# Redesigning a minibinder for an ADP-ribosyltransferase

The target is an NAD(+)--protein-arginine ADP-ribosyltransferase from Actinomycetes.

Target sequence: MLADVAWERHSAAVNRALAGMPTLRGAAQEAARADLIAVRMYLQNGEGPLNHRELTRSLRDGDPRLLSYAACLASGLGRLPSYRGAVLRGPGGAPGHGELRPGTVLRDPAPLSGLPLDPAGKDQVAGVGYAIWSITGRRVRQLLDSGEEIVFTPGTPFRVLDVRTEGATPLVLLRQLPDMTTTTGVLEDADHTALERLQHALTDRTSPTEGEWPERCSGPAGEH

Starting binder: PPELTERQRILKHFNKSPAFKAEIKRLYEEAGYKYSDSLAPGDREQFRKFLAKFLATLEDFFG

Co-folded model of the target and the binder:
Amino acid sequence: MLADVAWERHSAAVNRALAGMPTLRGAAQEAARADLIAVRMYLQNGEGPLNHRELTRSLRDGDPRLLSYAACLASGLGRLPSYRGAVLRGPGGAPGHGELRPGTVLRDPAPLSGLPLDPAGKDQVAGVGYAIWSITGRRVRQLLDSGEEIVFTPGTPFRVLDVRTEGATPLVLLRQLPDMTTTTGVLEDADHTALERLQHALTDRTSPTEGEWPERCSGPAGEH
Amino acid sequence: PPELTERQRILKHFNKSPAFKAEIKRLYEEAGYKYSDSLAPGDREQFRKFLAKFLATLEDFFG
């Protein structure tokens, strides 16, 4: 059946990640397969049904029709390795930048994607709109055909550490918050530490590239 | 019959089981929302808080 070709293609593509989970058997393995397929479908470059645009719009609008998809996605991300470090995200037409200040908490009901700062690799993109200090963003490399990407689960909160308007593009510095219930407030010691680490990482960055950001890796990092 | 689209067939896979689908619906409705309705724009902050609880509760369901 033509309708199942996409599912079977994604199922085959997740076999590498499943091979890394050898204790899963039977129904548990099939549940993990569905979860990883949800992640892979989110990672597709804007073509076909249930792509990142559709999921992002649905969750930001509070549409419940894709909640089972979002749940599988979140579970699948939880099965992948965490990434602690700087995550870079491209700029976009971001309403509300004029209201962002240090301490503001942004939340995205959709998954949020960015590129890890890779000391061994070369940045392929020039303008940075957001720099995020990740604690538990998930490495999705095993589910990509090529490259690297970090994905934060739906609902992940980020605190604004600083807003810089001096450069060619505005830059917002963020820290992933560990507590999903945290609200806007005064910066804490952990925020200052994350800011220092992001500043150091950005200063060491050498990027001669003129490449484009992947669509899902650019634009606003949530709302307040 | 061509009534089921590719999108709908894929979504059936994400329902996993009747128990999983029922739990998602239960959690959504426990939060005070109707499963068939979209949230009004003014409810976005409440939805973000709901989503955090929703995903945490489902972790227990997955094991």

All structures and binding effects here are predictions from modelled interfaces, not measurements.

1. The binder's F14 sits in helix 1 against the target's W7, A38, M41, S68, Y69 and C72, while loop residue L39 touches target G62 and helix 3's A52 touches target M180. What does F14→L/L39→Y/A52→V do to binding? It sharply reduces predicted binding, and no reliable pose emerges. Leucine may underfill the space around the phenyl ring, though the other replacements could share the blame.

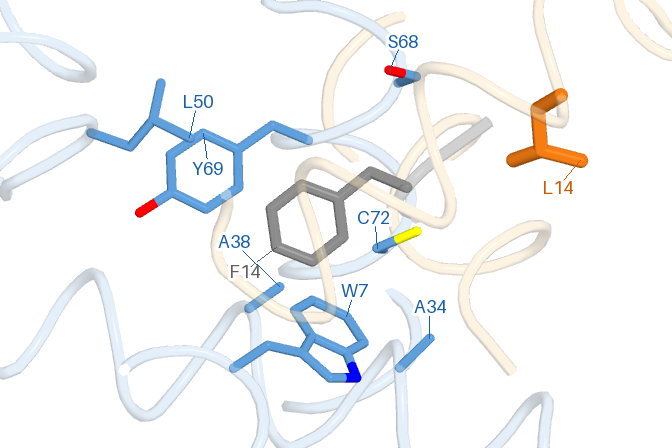
F14→L overlaid on the earlier pose near target W7, A38 and Y69, with the old side chain gray, the new one orange and target residues blue. Only one of the repeated predictions is pictured each time, with dashes for its possible hydrogen bonds; a bond that most other predictions lack is treated as absent in the text.

2. Binder loop residue Y35 rests on target P64. In helix 3, F47 lies against target G62 and P109, and R48 hydrogen-bonds to the target's R107 backbone and pairs with its E223. What's the effect of Y35→V/F47→H/R48→H? Negative, and the predicted drop is large. The model cannot place this variant confidently. Smaller side chains plausibly give up packing, and mostly uncharged histidine is a poor stand-in for arginine in a salt bridge.

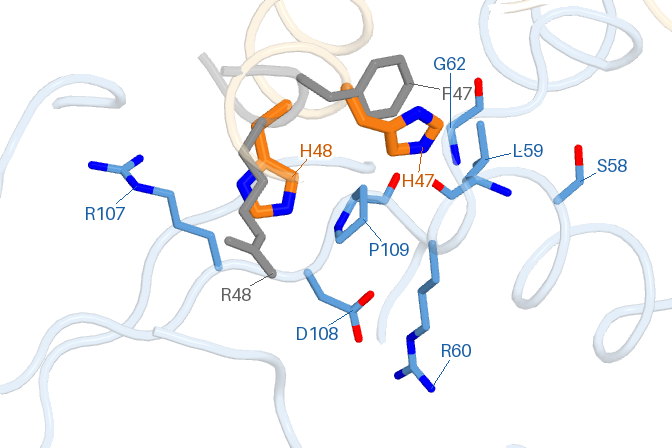
F47→H/R48→H overlaid on the earlier pose near target G62, R107 and P109.

3. In binder helix 1, R7 touches target P49 and L50 and forms a salt bridge with target E54, while L11 meets target L50 and L66. Helix 2's Y28 covers target P64 and L67. Is R7→Q/L11→E/Y28→Q worth synthesizing for tighter binding? No, it is predicted to bind worse, and its pose is uncertain. One likely cost is putting charged glutamate against two leucines.

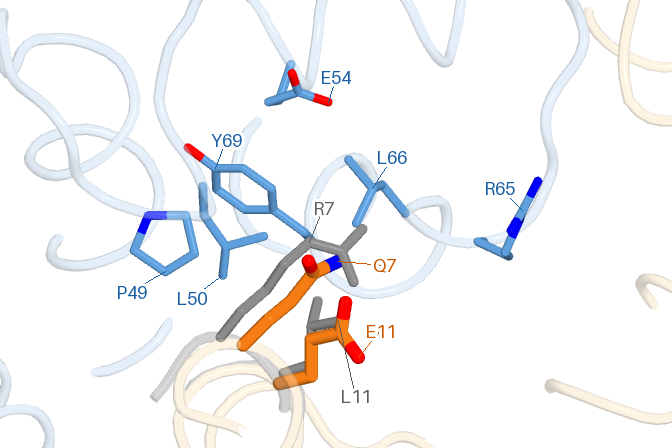
R7→Q/L11→E near target P49, L50, E54 and L66.

4. The binder's L11 leans on the target's leucine pair, Y35 on its P64, and R48 on its R107 and E223. If we make L11→N/Y35→W/R48→Y, do we lose affinity? Yes, predicted affinity falls steeply, with no dependable pose. Asparagine is small and polar for a greasy patch and tyrosine cannot keep a salt bridge, but these effects can't be separated from the bulkier tryptophan's.

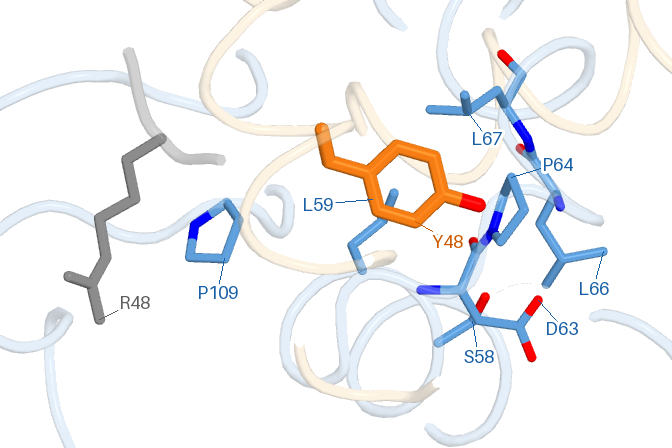
R48→Y overlaid on the earlier pose near target S58, L59 and P109.

5. Neither Q8 in binder helix 1 nor K53 in helix 3 touches the target consistently. What follows from Q8→E/K53→E? Predicted binding is greatly reduced, and the binder finds no convincing placement. Both replacements make it more negative, but the contacts offer no explanation.

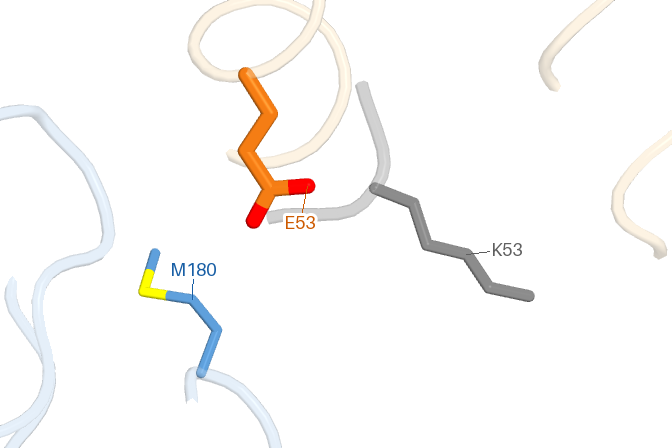
K53→E overlaid on the earlier pose near target M180.

6. The binder's F14 nestles among the target's helices, and its neighbor N15 hydrogen-bonds to target S68. What's the effect of F14→Y/N15→T? Strongly negative in the prediction, which settles on no trustworthy pose. Tyrosine's hydroxyl may fit badly in a largely nonpolar pocket, and shorter, branched threonine may miss the serine.

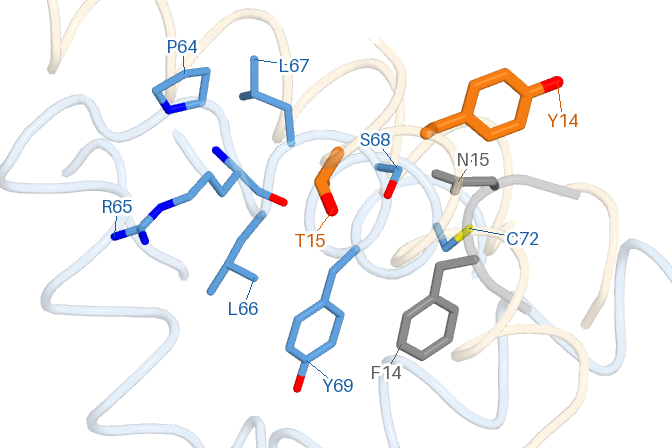
F14→Y/N15→T overlaid on the earlier pose near target S68, Y69 and C72.

7. Binder S17, in the loop after helix 1, has no regular target contact, and neither does K53. Is S17→T/K53→E worth making? Yes, likely: predicted binding improves, and this variant replaces the starting design as the current lead. Neither new side chain engages the target steadily, although the binder's G63 backbone gains a hydrogen bond to target R79. Any benefit seems indirect, and K53→E is evidently not harmful in every combination.

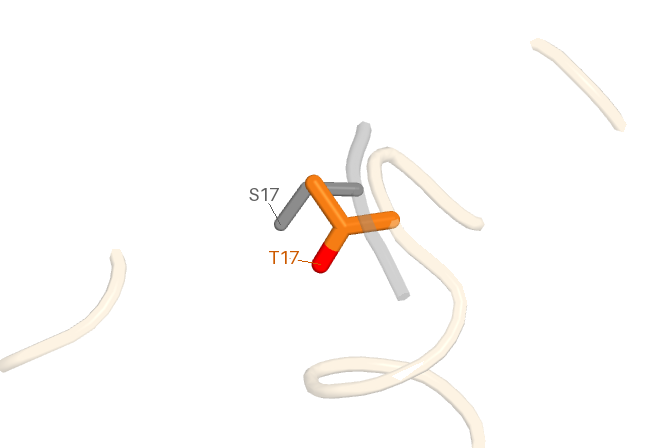
S17→T, with no target residue close enough to draw.

8. In the current lead, F14 still fills the pocket around target W7, M41 and Y69, and A52 touches target M180. Does F14→L/A52→G cost affinity? Yes, the computed loss is large and the pose unresolved. A second poor result with leucine suggests that the ring matters, though position 52 changes both times and glycine can loosen a helix.

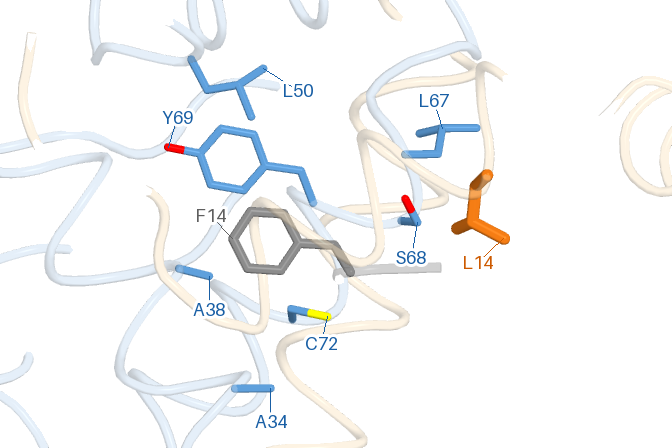
F14→L overlaid on the earlier pose near target A38, Y69 and C72.

9. Binder I24, in helix 2, contacts target L67 and S68, while L51, in helix 3, contacts target P109 and P154. What is the consequence of I24→N/L51→F? Much weaker predicted binding, without a credible pose. Asparagine removes nonpolar surface and phenylalanine adds bulk, either of which could disturb the interface or the binder's own packing.

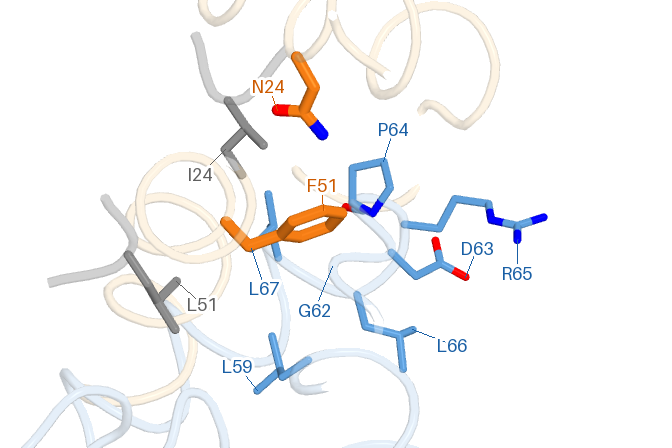
I24→N/L51→F overlaid on the earlier pose near target G62, P64 and L67.

10. The binder's R7 lies along target P49 and L50 and pairs with target E54, whereas E29 in helix 2 has no steady partner on the target. What's the effect of R7→A/E29→S? Positive: modelled binding improves, making this the current lead. A7 keeps the proline and leucine contacts without the salt bridge, and S29 stays clear. The pose shifts, so binder H13 hydrogen-bonds to target D4, F14 reaches target I37 and T17 meets target C72. Lost contacts include binder K16's salt bridge to target D35 and I24's packing against target L67. Compact, helix-friendly alanine may let helix 1 settle better, though E29→S could contribute.

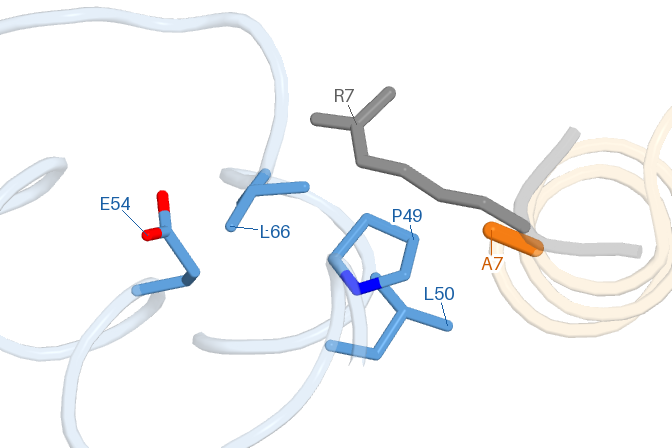
R7→A near target P49, L50 and E54.

11. Binder Q8 and loop residues K34 and L55 make no lasting target contact in the current lead, although L55 does in the starting design. Is Q8→E/K34→N/L55→G worth synthesizing? Yes, the predicted gain is large, and it becomes the current lead. The new residues also stay off the target, and binder A19 loses its contact with target C72, so the interface doesn't account for the gain. Asparagine and glycine might ease the loops' geometry. Q8→E and K53→E, unfavorable on the starting design, are now both carried forward.

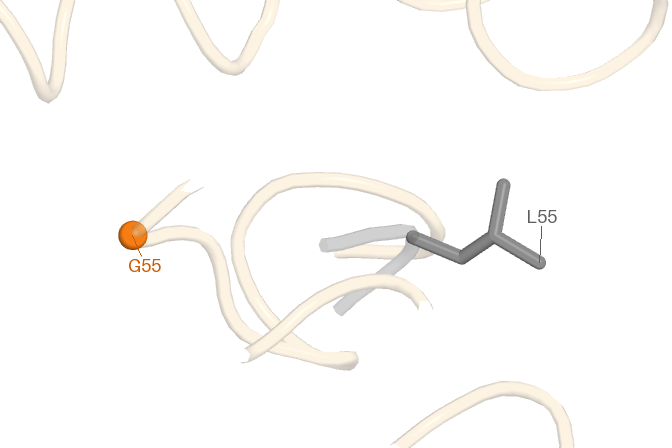
L55→G with the old binder laid onto the new pose and no target residue close enough to draw.

12. Binder L11 still meets target L50 and L66, and F14's pocket now includes target I37. If we make L11→Q/F14→K, do we lose affinity? Yes, it is predicted to fall sharply, and the model loses confidence in the pose. Burying polar glutamine and charged lysine in this hydrophobic surface probably costs them water without offering good partners in return.

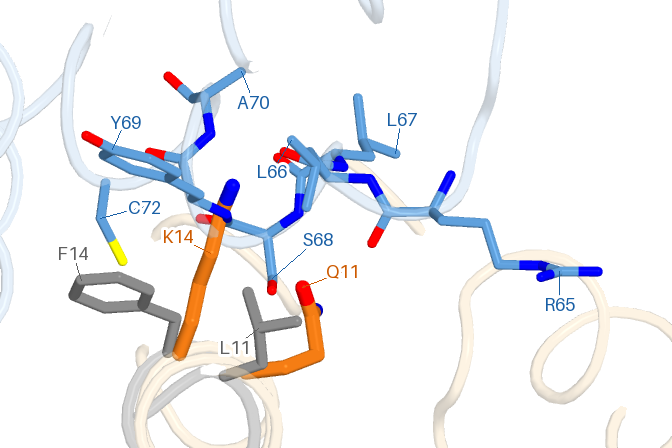
L11→Q/F14→K overlaid on the earlier pose near target L66, Y69 and C72.

13. In binder helix 1, E6 touches target A6 and N15 hydrogen-bonds to target S68. What does E6→D/N15→K do to binding? Predicted binding is essentially unaltered, so the current lead stays. D6 keeps the alanine contact, K15 only grazes the serine, and binder A19 regains target C72. The hydrogen bond appears dispensable in this setting.

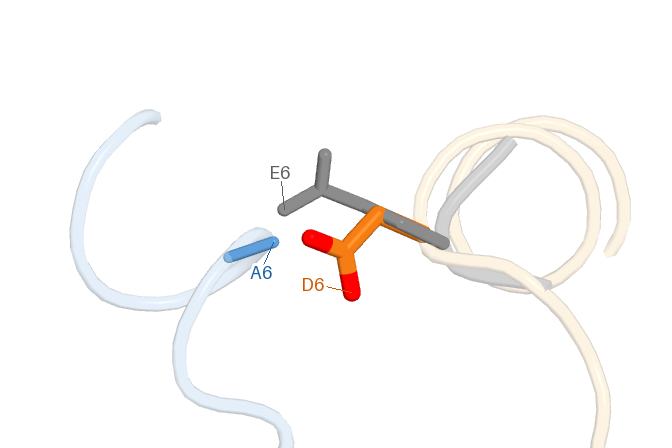
E6→D beside target A6.

14. Binder H13, in helix 1, hydrogen-bonds to target D4 and rests on target W7, while I24 now just brushes target L67. What's the effect of H13→Y/I24→Q? Negative, by a wide predicted margin. Y13 keeps both contacts and Q24 skims target S68, but the pose moves. Binder E6, A7 and I10 lose target A6, P49 and W7 respectively, despite new contacts that include a salt bridge from binder E8 to target R65. The larger ring may displace helix 1, or isoleucine may be needed to support the binder's fold.

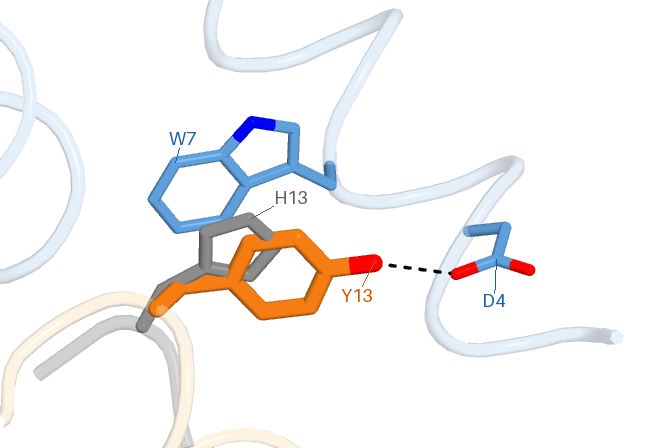
H13→Y beside target D4 and W7.

15. In binder helix 1, I10 sits against target W7, M41 and L50, and L11 against target L50 and L66. Is I10→L/L11→M worth making for tighter binding? Probably not; predicted binding looks unchanged, and the current lead is kept. Both retain their contacts, with L10 adding target A6 and M11 adding target Y69, while binder A19 touches target C72 again. The patch seems to accept similarly sized hydrophobic side chains without rewarding the extra contacts.

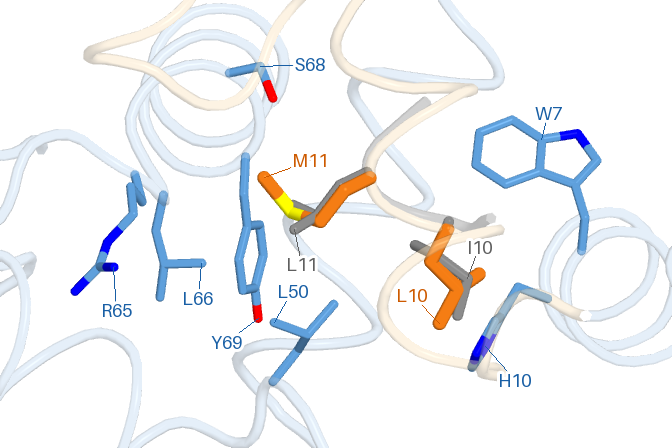
I10→L/L11→M near target W7, L50, L66 and Y69.

The best design is variant 11, which carries R7→A/Q8→E/S17→T/E29→S/K34→N/K53→E/L55→G. It has a confidently modelled interface and is predicted to bind far better than the starting design.

Final binder: PPELTEAERILKHFNKTPAFKAEIKRLYSEAGYNYSDSLAPGDREQFRKFLAEFGATLEDFFG

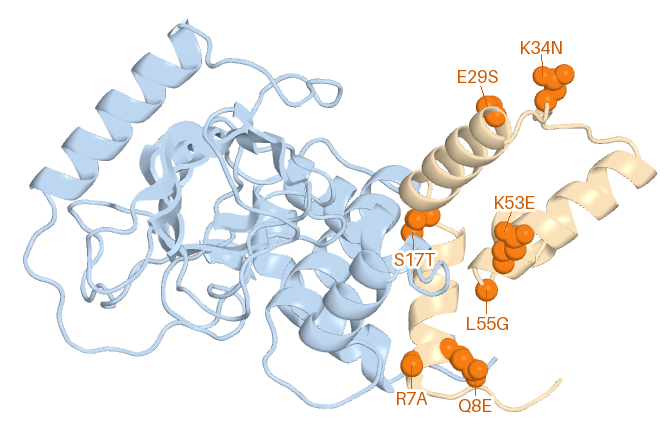
The final complex, with the target pale blue, the binder pale orange and side chains that differ from the start as orange spheres.

The predictions favor a hydrophobic face on binder helix 1, centered on F14 in the pocket lined by target W7, I37, A38, M41, S68, Y69 and C72. Binder positions 10 and 11 suit medium-sized nonpolar side chains against target W7, M41, L50 and L66. Alanine suffices at binder position 7, beside target P49 and L50. At the rim, binder H13 pairs with target D4, while positions 6 and 15 tolerate the polar alternatives tried.

Binder T17, P18, A19, F20 and E23 extend the interface across target C72, A31, A71, S68 and L67. Of helix 3's original contact residues, only F54 still engages, on target P64 and L67.

The predictions argue against replacing binder F14, putting polar residues at 11 or 24, or combining H13→Y with I24→Q, though every replacement was tested alongside others. They favor preserving the nonpolar face while exploring its edges and the positions off the interface, where the replacements in the improved variants lie.